Mutating a minibinder against a Tenacibaculum protein

The target is a gliding motility-associated C-terminal domain-containing protein from Tenacibaculum.

Target sequence: MFNSNIVQGFSPNGDGKNDTWKIMPNVFNNYPNNSLQVFNRQGNLVFQAAPYKNNWDGISTGKITISKETKLPIGPYYFVFNTGTNKTHKGWVYINY

Starting binder sequence: SRRMMLEARLRNLYSQAPDAIERKAAAQARGTSKRIRATVRRLQRRINRLNRMIDRVEAQLRAL

This is the structural model for those sequences.
Amino acid sequence: MFNSNIVQGFSPNGDGKNDTWKIMPNVFNNYPNNSLQVFNRQGNLVFQAAPYKNNWDGISTGKITISKETKLPIGPYYFVFNTGTNKTHKGWVYINY
Amino acid sequence: SRRMMLEARLRNLYSQAPDAIERKAAAQARGTSKRIRATVRRLQRRINRLNRMIDRVEAQLRAL
């Protein structure tokens, strides 16, 4: 089920506009115990945070890189966002530079 | 219209893929038993099928 409150794209190209994924307004204030996992389309984890604070700039910190942060390719990524209050949002977010 | 029908199909596929990924991640978090690894492999196959269907629908949209 698509959740329309969730921002589904950002452009982390350093221009000061949409350089981080602000999944929803006030995410930390509203859900201080949240967690986020982001996966590439193959299902491999590329980013995670607990809590997420609207600060992901599209750099991979998941298992697909051994020791180096990697700028992720343009395209769709899947997310699982747990609010910490018995609700889980899941969907996709598009990275486009 | 055909474009609208394909776009609706694409939205449906994009709604299914995160569910399969969440189920895979949840299974992996429970351990590494033989049963859990089998569940993870089955879910990975579902993810792969969904990606192929997404690619097909996207190609059909580009051809319009």

Every structure and outcome described here comes from computational prediction rather than measurement.

Trial 1. The binder's Ala25, which rests against target Phe39 from helix 1, is mutated to Gln. The design ranks better and becomes the current lead. Gln25 keeps that contact and hydrogen bonds to the backbone of target Gly43, so its longer, polar side chain may help, though contacts elsewhere change too.

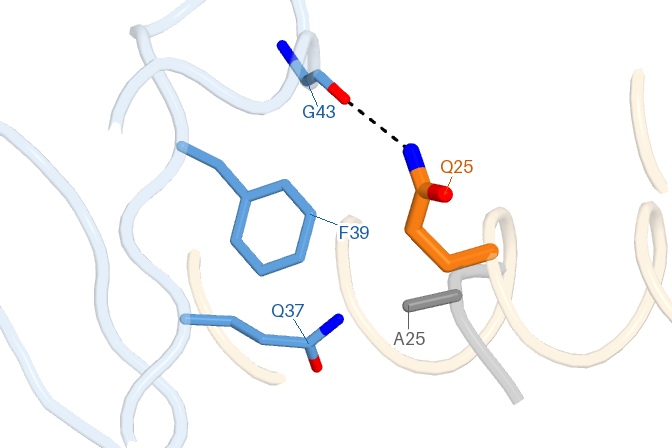
Ala25 to Gln beside target Gln37, Phe39 and Gly43, with the old side chain gray, the new one orange and target residues blue. Dashes in these pictures mark polar contacts in a single prediction; a bond that most other predictions lack is treated as absent in the text.

Trial 2. Asn12 to Thr changes a helix 1 residue that has no steady contact with the target. The mutation is predicted to be damaging and is dropped. Thr12 makes no steady contact either, but binder Arg11 and Tyr14 lose some packing. Threonine's branched side chain suits helices poorly and may disturb these neighbours.

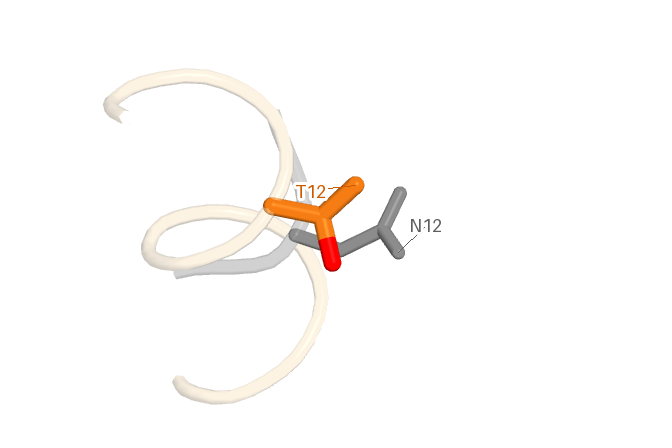
Asn12 to Thr, with the old binder laid onto the new pose and no target residue close enough to draw.

Trial 3. Binder Tyr14, on helix 1, lies against target Pro76, Trp92 and Tyr94. With Tyr14 to Glu, the design ranks far worse. Glu14 touches and hydrogen bonds to Trp92, but the other contacts disappear and the pose shifts. A charged group is probably a poor substitute for a ring on this largely nonpolar patch.

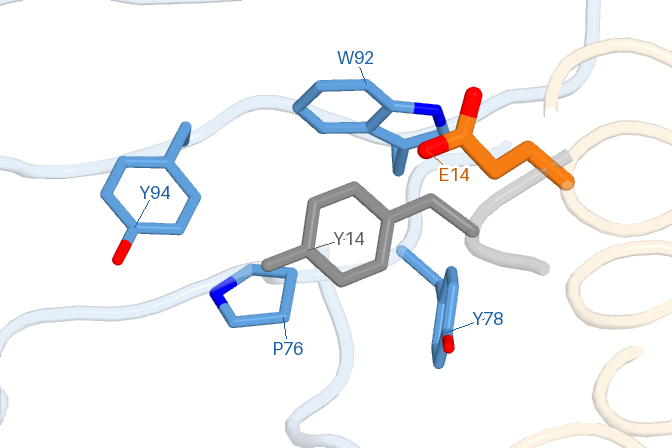
Tyr14 to Glu, with target Pro76, Tyr78, Trp92 and Tyr94.

Trial 4. Pro18 to Thr replaces a helix 1 residue that sits against target Tyr78, Lys90 and Gly91. This is predicted to be severely damaging. Thr18 touches only Tyr78, and binder Asn51 loses a hydrogen bond to target Arg41. The branched side chain may fit awkwardly where the helix meets the target.

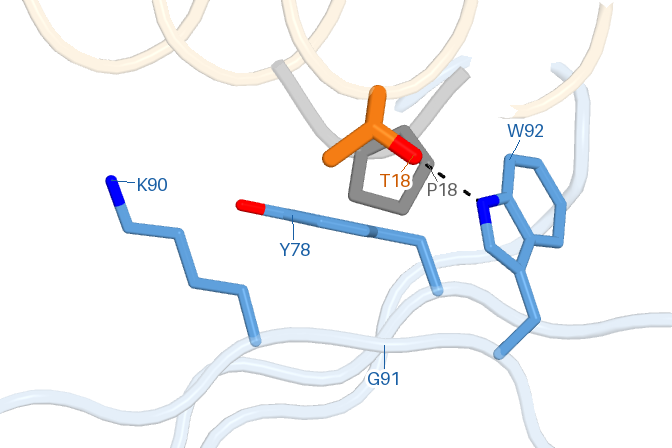
Pro18 to Thr, with target Tyr78, Lys90, Gly91 and Trp92.

Trial 5. Glu58 to Lys reverses a charge on binder helix 2, at a position without lasting target contacts. The result ranks worse, so the current lead stays. Lys58 finds no partner, while contacts elsewhere are both gained and lost, leaving no clear explanation.

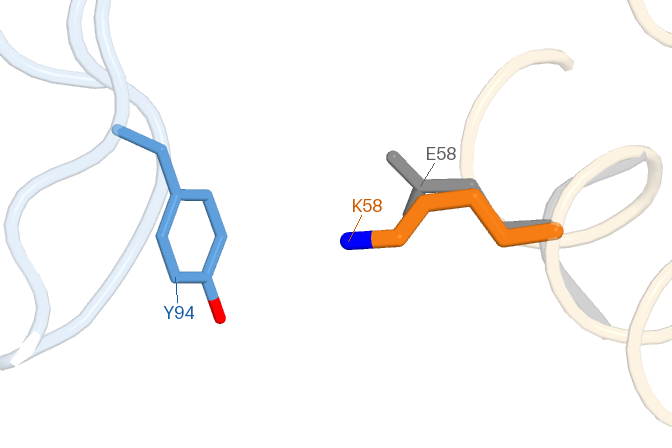
Glu58 to Lys near target Tyr94, with the old binder laid onto the new pose.

Trial 6. Pro18 to Gly removes the binder side chain that meets target Tyr78, Lys90 and Gly91. The mutation is predicted to be advantageous and joins Gln25 in the current lead. Gly18 only grazes target Tyr78 and Trp92, but the pose shifts: binder Ala17 trades Tyr78 for Trp92, Ile21 also reaches Trp92, and the Tyr14 backbone hydrogen bonds to it. The freed space seems to let the helix settle around this tryptophan.

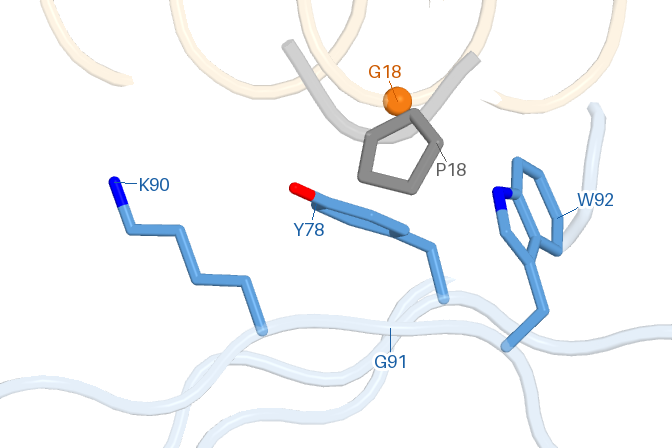
Pro18 to Gly, with target Tyr78, Lys90, Gly91 and Trp92.

Trial 7. Binder Tyr14 now touches target Pro76 and Trp92, with its backbone hydrogen bonded to the latter. Tyr14 to Val ranks far worse. Val14 retains only packing against Trp92, the pose moves, and binder Ala17 and Ile21 come away from that ring. Hydrophobicity alone appears insufficient, perhaps because valine lacks the reach and flat face of tyrosine.

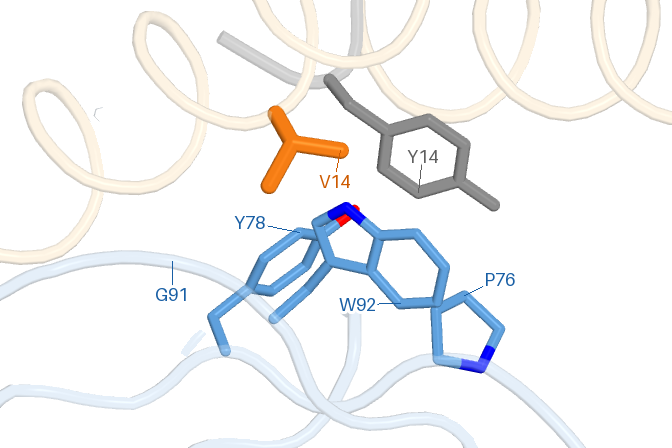
Tyr14 to Val, with target Pro76, Tyr78, Gly91 and Trp92.

Trial 8. Asn51 to Lys alters a helix 2 residue that lies against target Arg41 and hydrogen bonds with it through both backbone and side chain. The change is predicted to be highly damaging. Lys51 keeps the packing and the bond from its own backbone, but loses the others. That loss, along with a positive charge placed beside Arg41, probably accounts for the result.

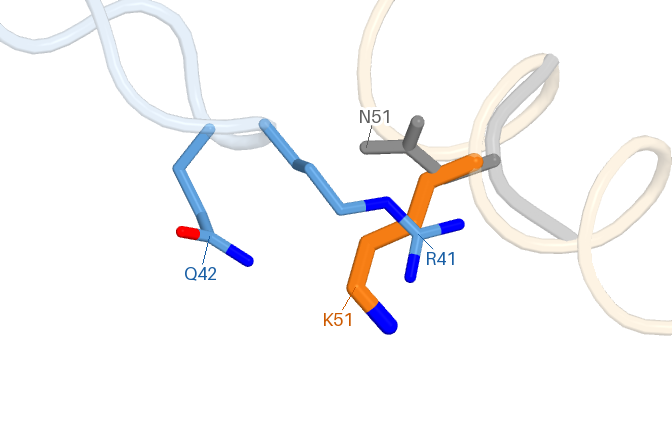
Asn51 to Lys, with target Arg41 and Gln42.

Trial 9. The binder's Arg42, on helix 2, makes no regular target contact and is mutated to Glu. The design ranks about the same, and the current lead is kept. Glu42 also stays clear of the target, which likely explains why its charge matters little.

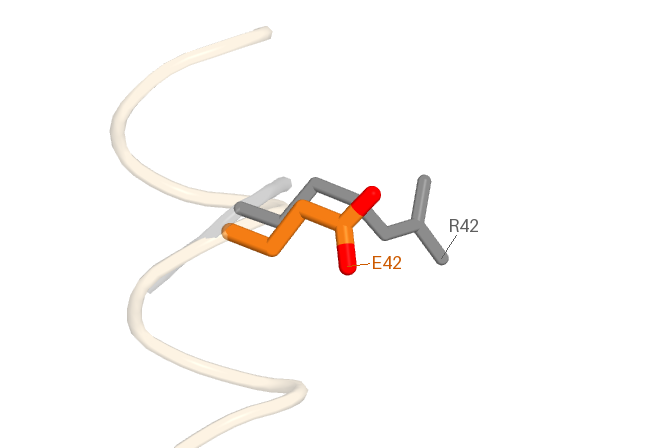
Arg42 to Glu, with no target residue close enough to draw.

Trial 10. Ala17 to Ser adds a hydroxyl to a helix 1 residue touching target Trp92. It is predicted to be tolerated, but is not carried forward. Ser17 makes the same contact, presumably because it is nearly as small as alanine.

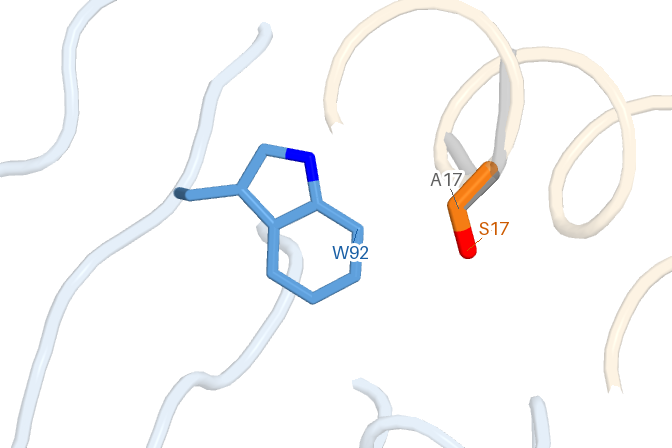
Ala17 to Ser, with target Trp92.

Trial 11. On binder helix 1, Glu22 contacts target Tyr78, Val80 and Lys90, forming a hydrogen bond with Tyr78 and a salt bridge with Lys90. Glu22 to Trp leaves the ranking essentially unchanged and is not kept. Trp22 lies against Val80 and Lys90 without either polar interaction, and binder Lys24 loses its hydrogen bond to target Asn44. Packing by the large ring may offset these losses.

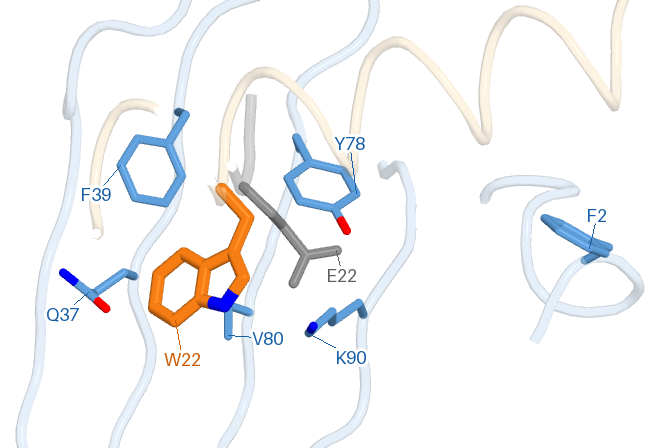
Glu22 to Trp, with target residues including Phe39, Tyr78, Val80 and Lys90.

Trial 12. Arg11 to Leu replaces a helix 1 residue that just brushes target Asn5. The design ranks about level with the current lead, which stays. Leu11 meets target Ile6, but this hydrophobic contact at the edge of the site seems to add little.

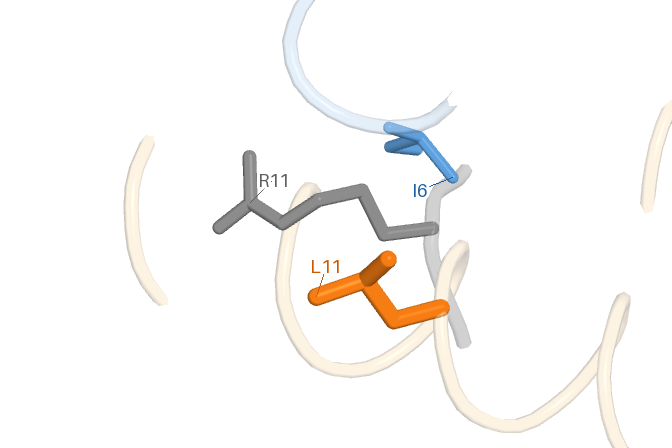
Arg11 to Leu, with target Ile6.

Trial 13. Gly18 to Leu puts a hydrophobic side chain where the binder lightly touches target Tyr78 and Trp92. It ranks far worse. Leu18 contacts target Tyr78, Lys90 and Gly91, as proline did, but the pose shifts and the Trp92 interactions gained in trial 6 vanish. Leucine probably acts as a wedge, making its own contacts at its neighbours' expense.

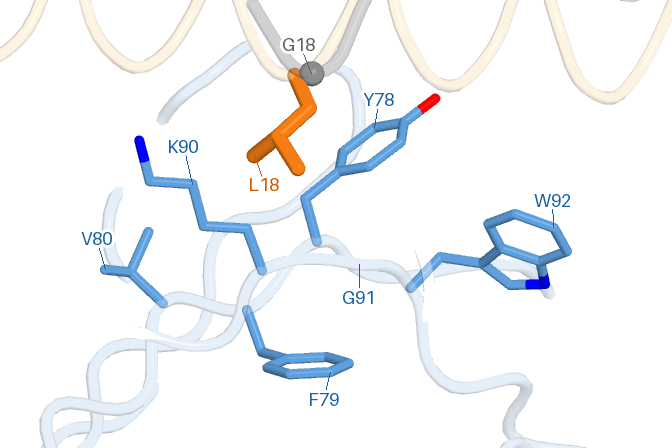
Gly18 to Leu, with target residues including Tyr78, Lys90, Gly91 and Trp92.

Trial 14. Gln60 to Glu adds a negative charge on binder helix 2, at a position with no persistent target contact. The mutation is predicted to be tolerated and is not adopted. Glu60 likewise has no partner, suggesting that the interface is little affected.

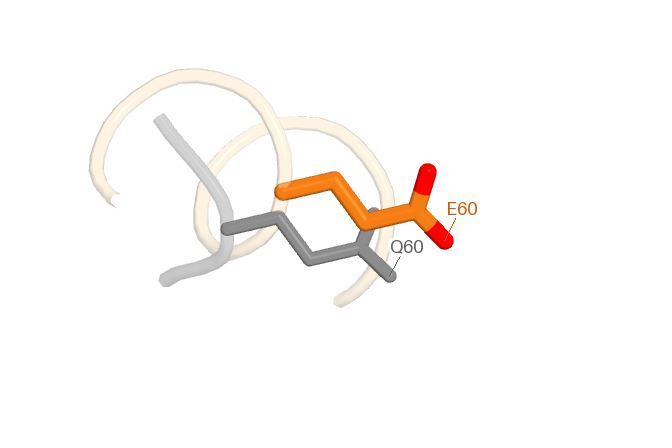
Gln60 to Glu, with no target residue close enough to draw.

Trial 15. Ala17 to Phe places an aromatic ring where the binder's methyl group meets target Trp92. This is predicted to be strongly damaging. Phe17 reaches target Arg41 as well as Trp92, but Trp92 loses its contact with binder Ile21 and its hydrogen bond to the Tyr14 backbone. The ring is likely too bulky for a space that accepts alanine and serine.

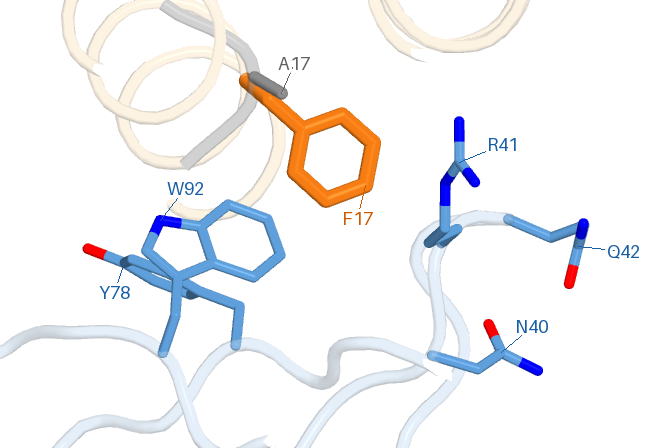
Ala17 to Phe, with target residues including Arg41, Tyr78 and Trp92.

Trial 16. Tyr14 to Phe removes the hydroxyl from the binder ring lying against target Pro76 and Trp92. The design ranks about the same, so the current lead stands. Phe14 preserves both contacts and the backbone hydrogen bond. Taken with the Glu and Val results, this suggests that the ring matters and the hydroxyl is dispensable.

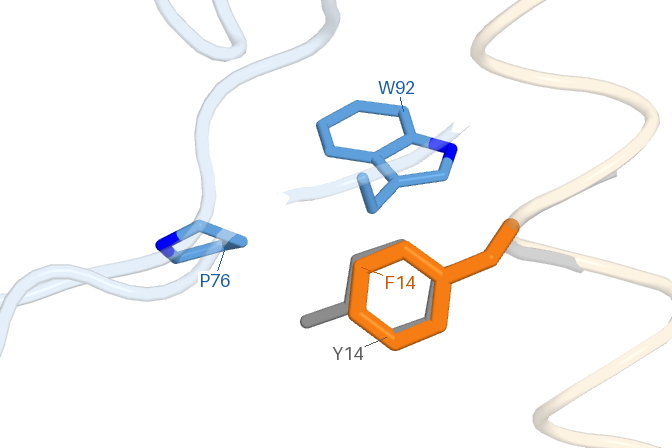
Tyr14 to Phe, with target Pro76 and Trp92.

The best design overall carries Ala25 to Gln and Pro18 to Gly. It ranks far better than the starting binder, and its interface is predicted with confidence.

Final binder sequence: SRRMMLEARLRNLYSQAGDAIERKQAAQARGTSKRIRATVRRLQRRINRLNRMIDRVEAQLRAL

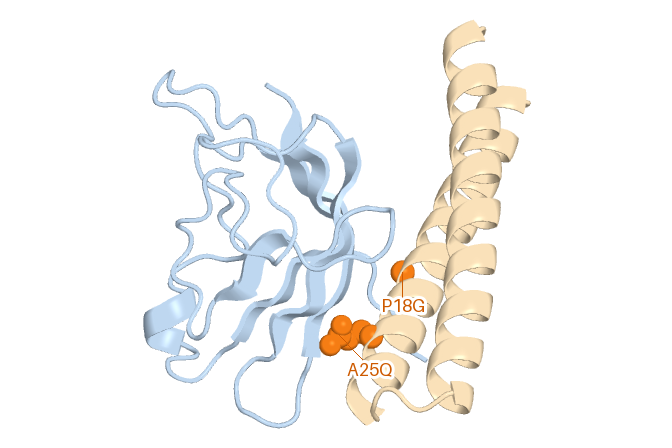
The whole final complex, with the target pale blue, the binder pale orange and side chains that differ from the start as orange spheres.

The predictions favor a binder whose first helix fits closely around target Trp92. That calls for an aromatic ring, Tyr or Phe, at binder position 14, a small residue such as Ala or Ser at 17, and Gly at 18. Further along, Gln is preferred to Ala at position 25, against target Phe39, while position 22 accepts either Glu or Trp over target Val80 and Lys90. On helix 2, the neutral amide of Asn51 appears well suited to hydrogen bonding with target Arg41.

Other binder residues support the modelled interface but were never varied, so their preferences are untested. Ile21 covers target Phe39, Gly43, Tyr78 and Trp92, and Asp55 forms a salt bridge with target Arg41. Binder Lys24, Gln44 and Ile47 engage the target loop from Gln42 to Asn44.

The predictions disfavor Glu or Val at binder position 14, a bulky ring at 17, Thr or Leu at 18, and a positive charge at 51. Positions without target contacts also need care, since Glu is tolerated at 42 and 60, whereas Thr at 12 and Lys at 58 rank worse.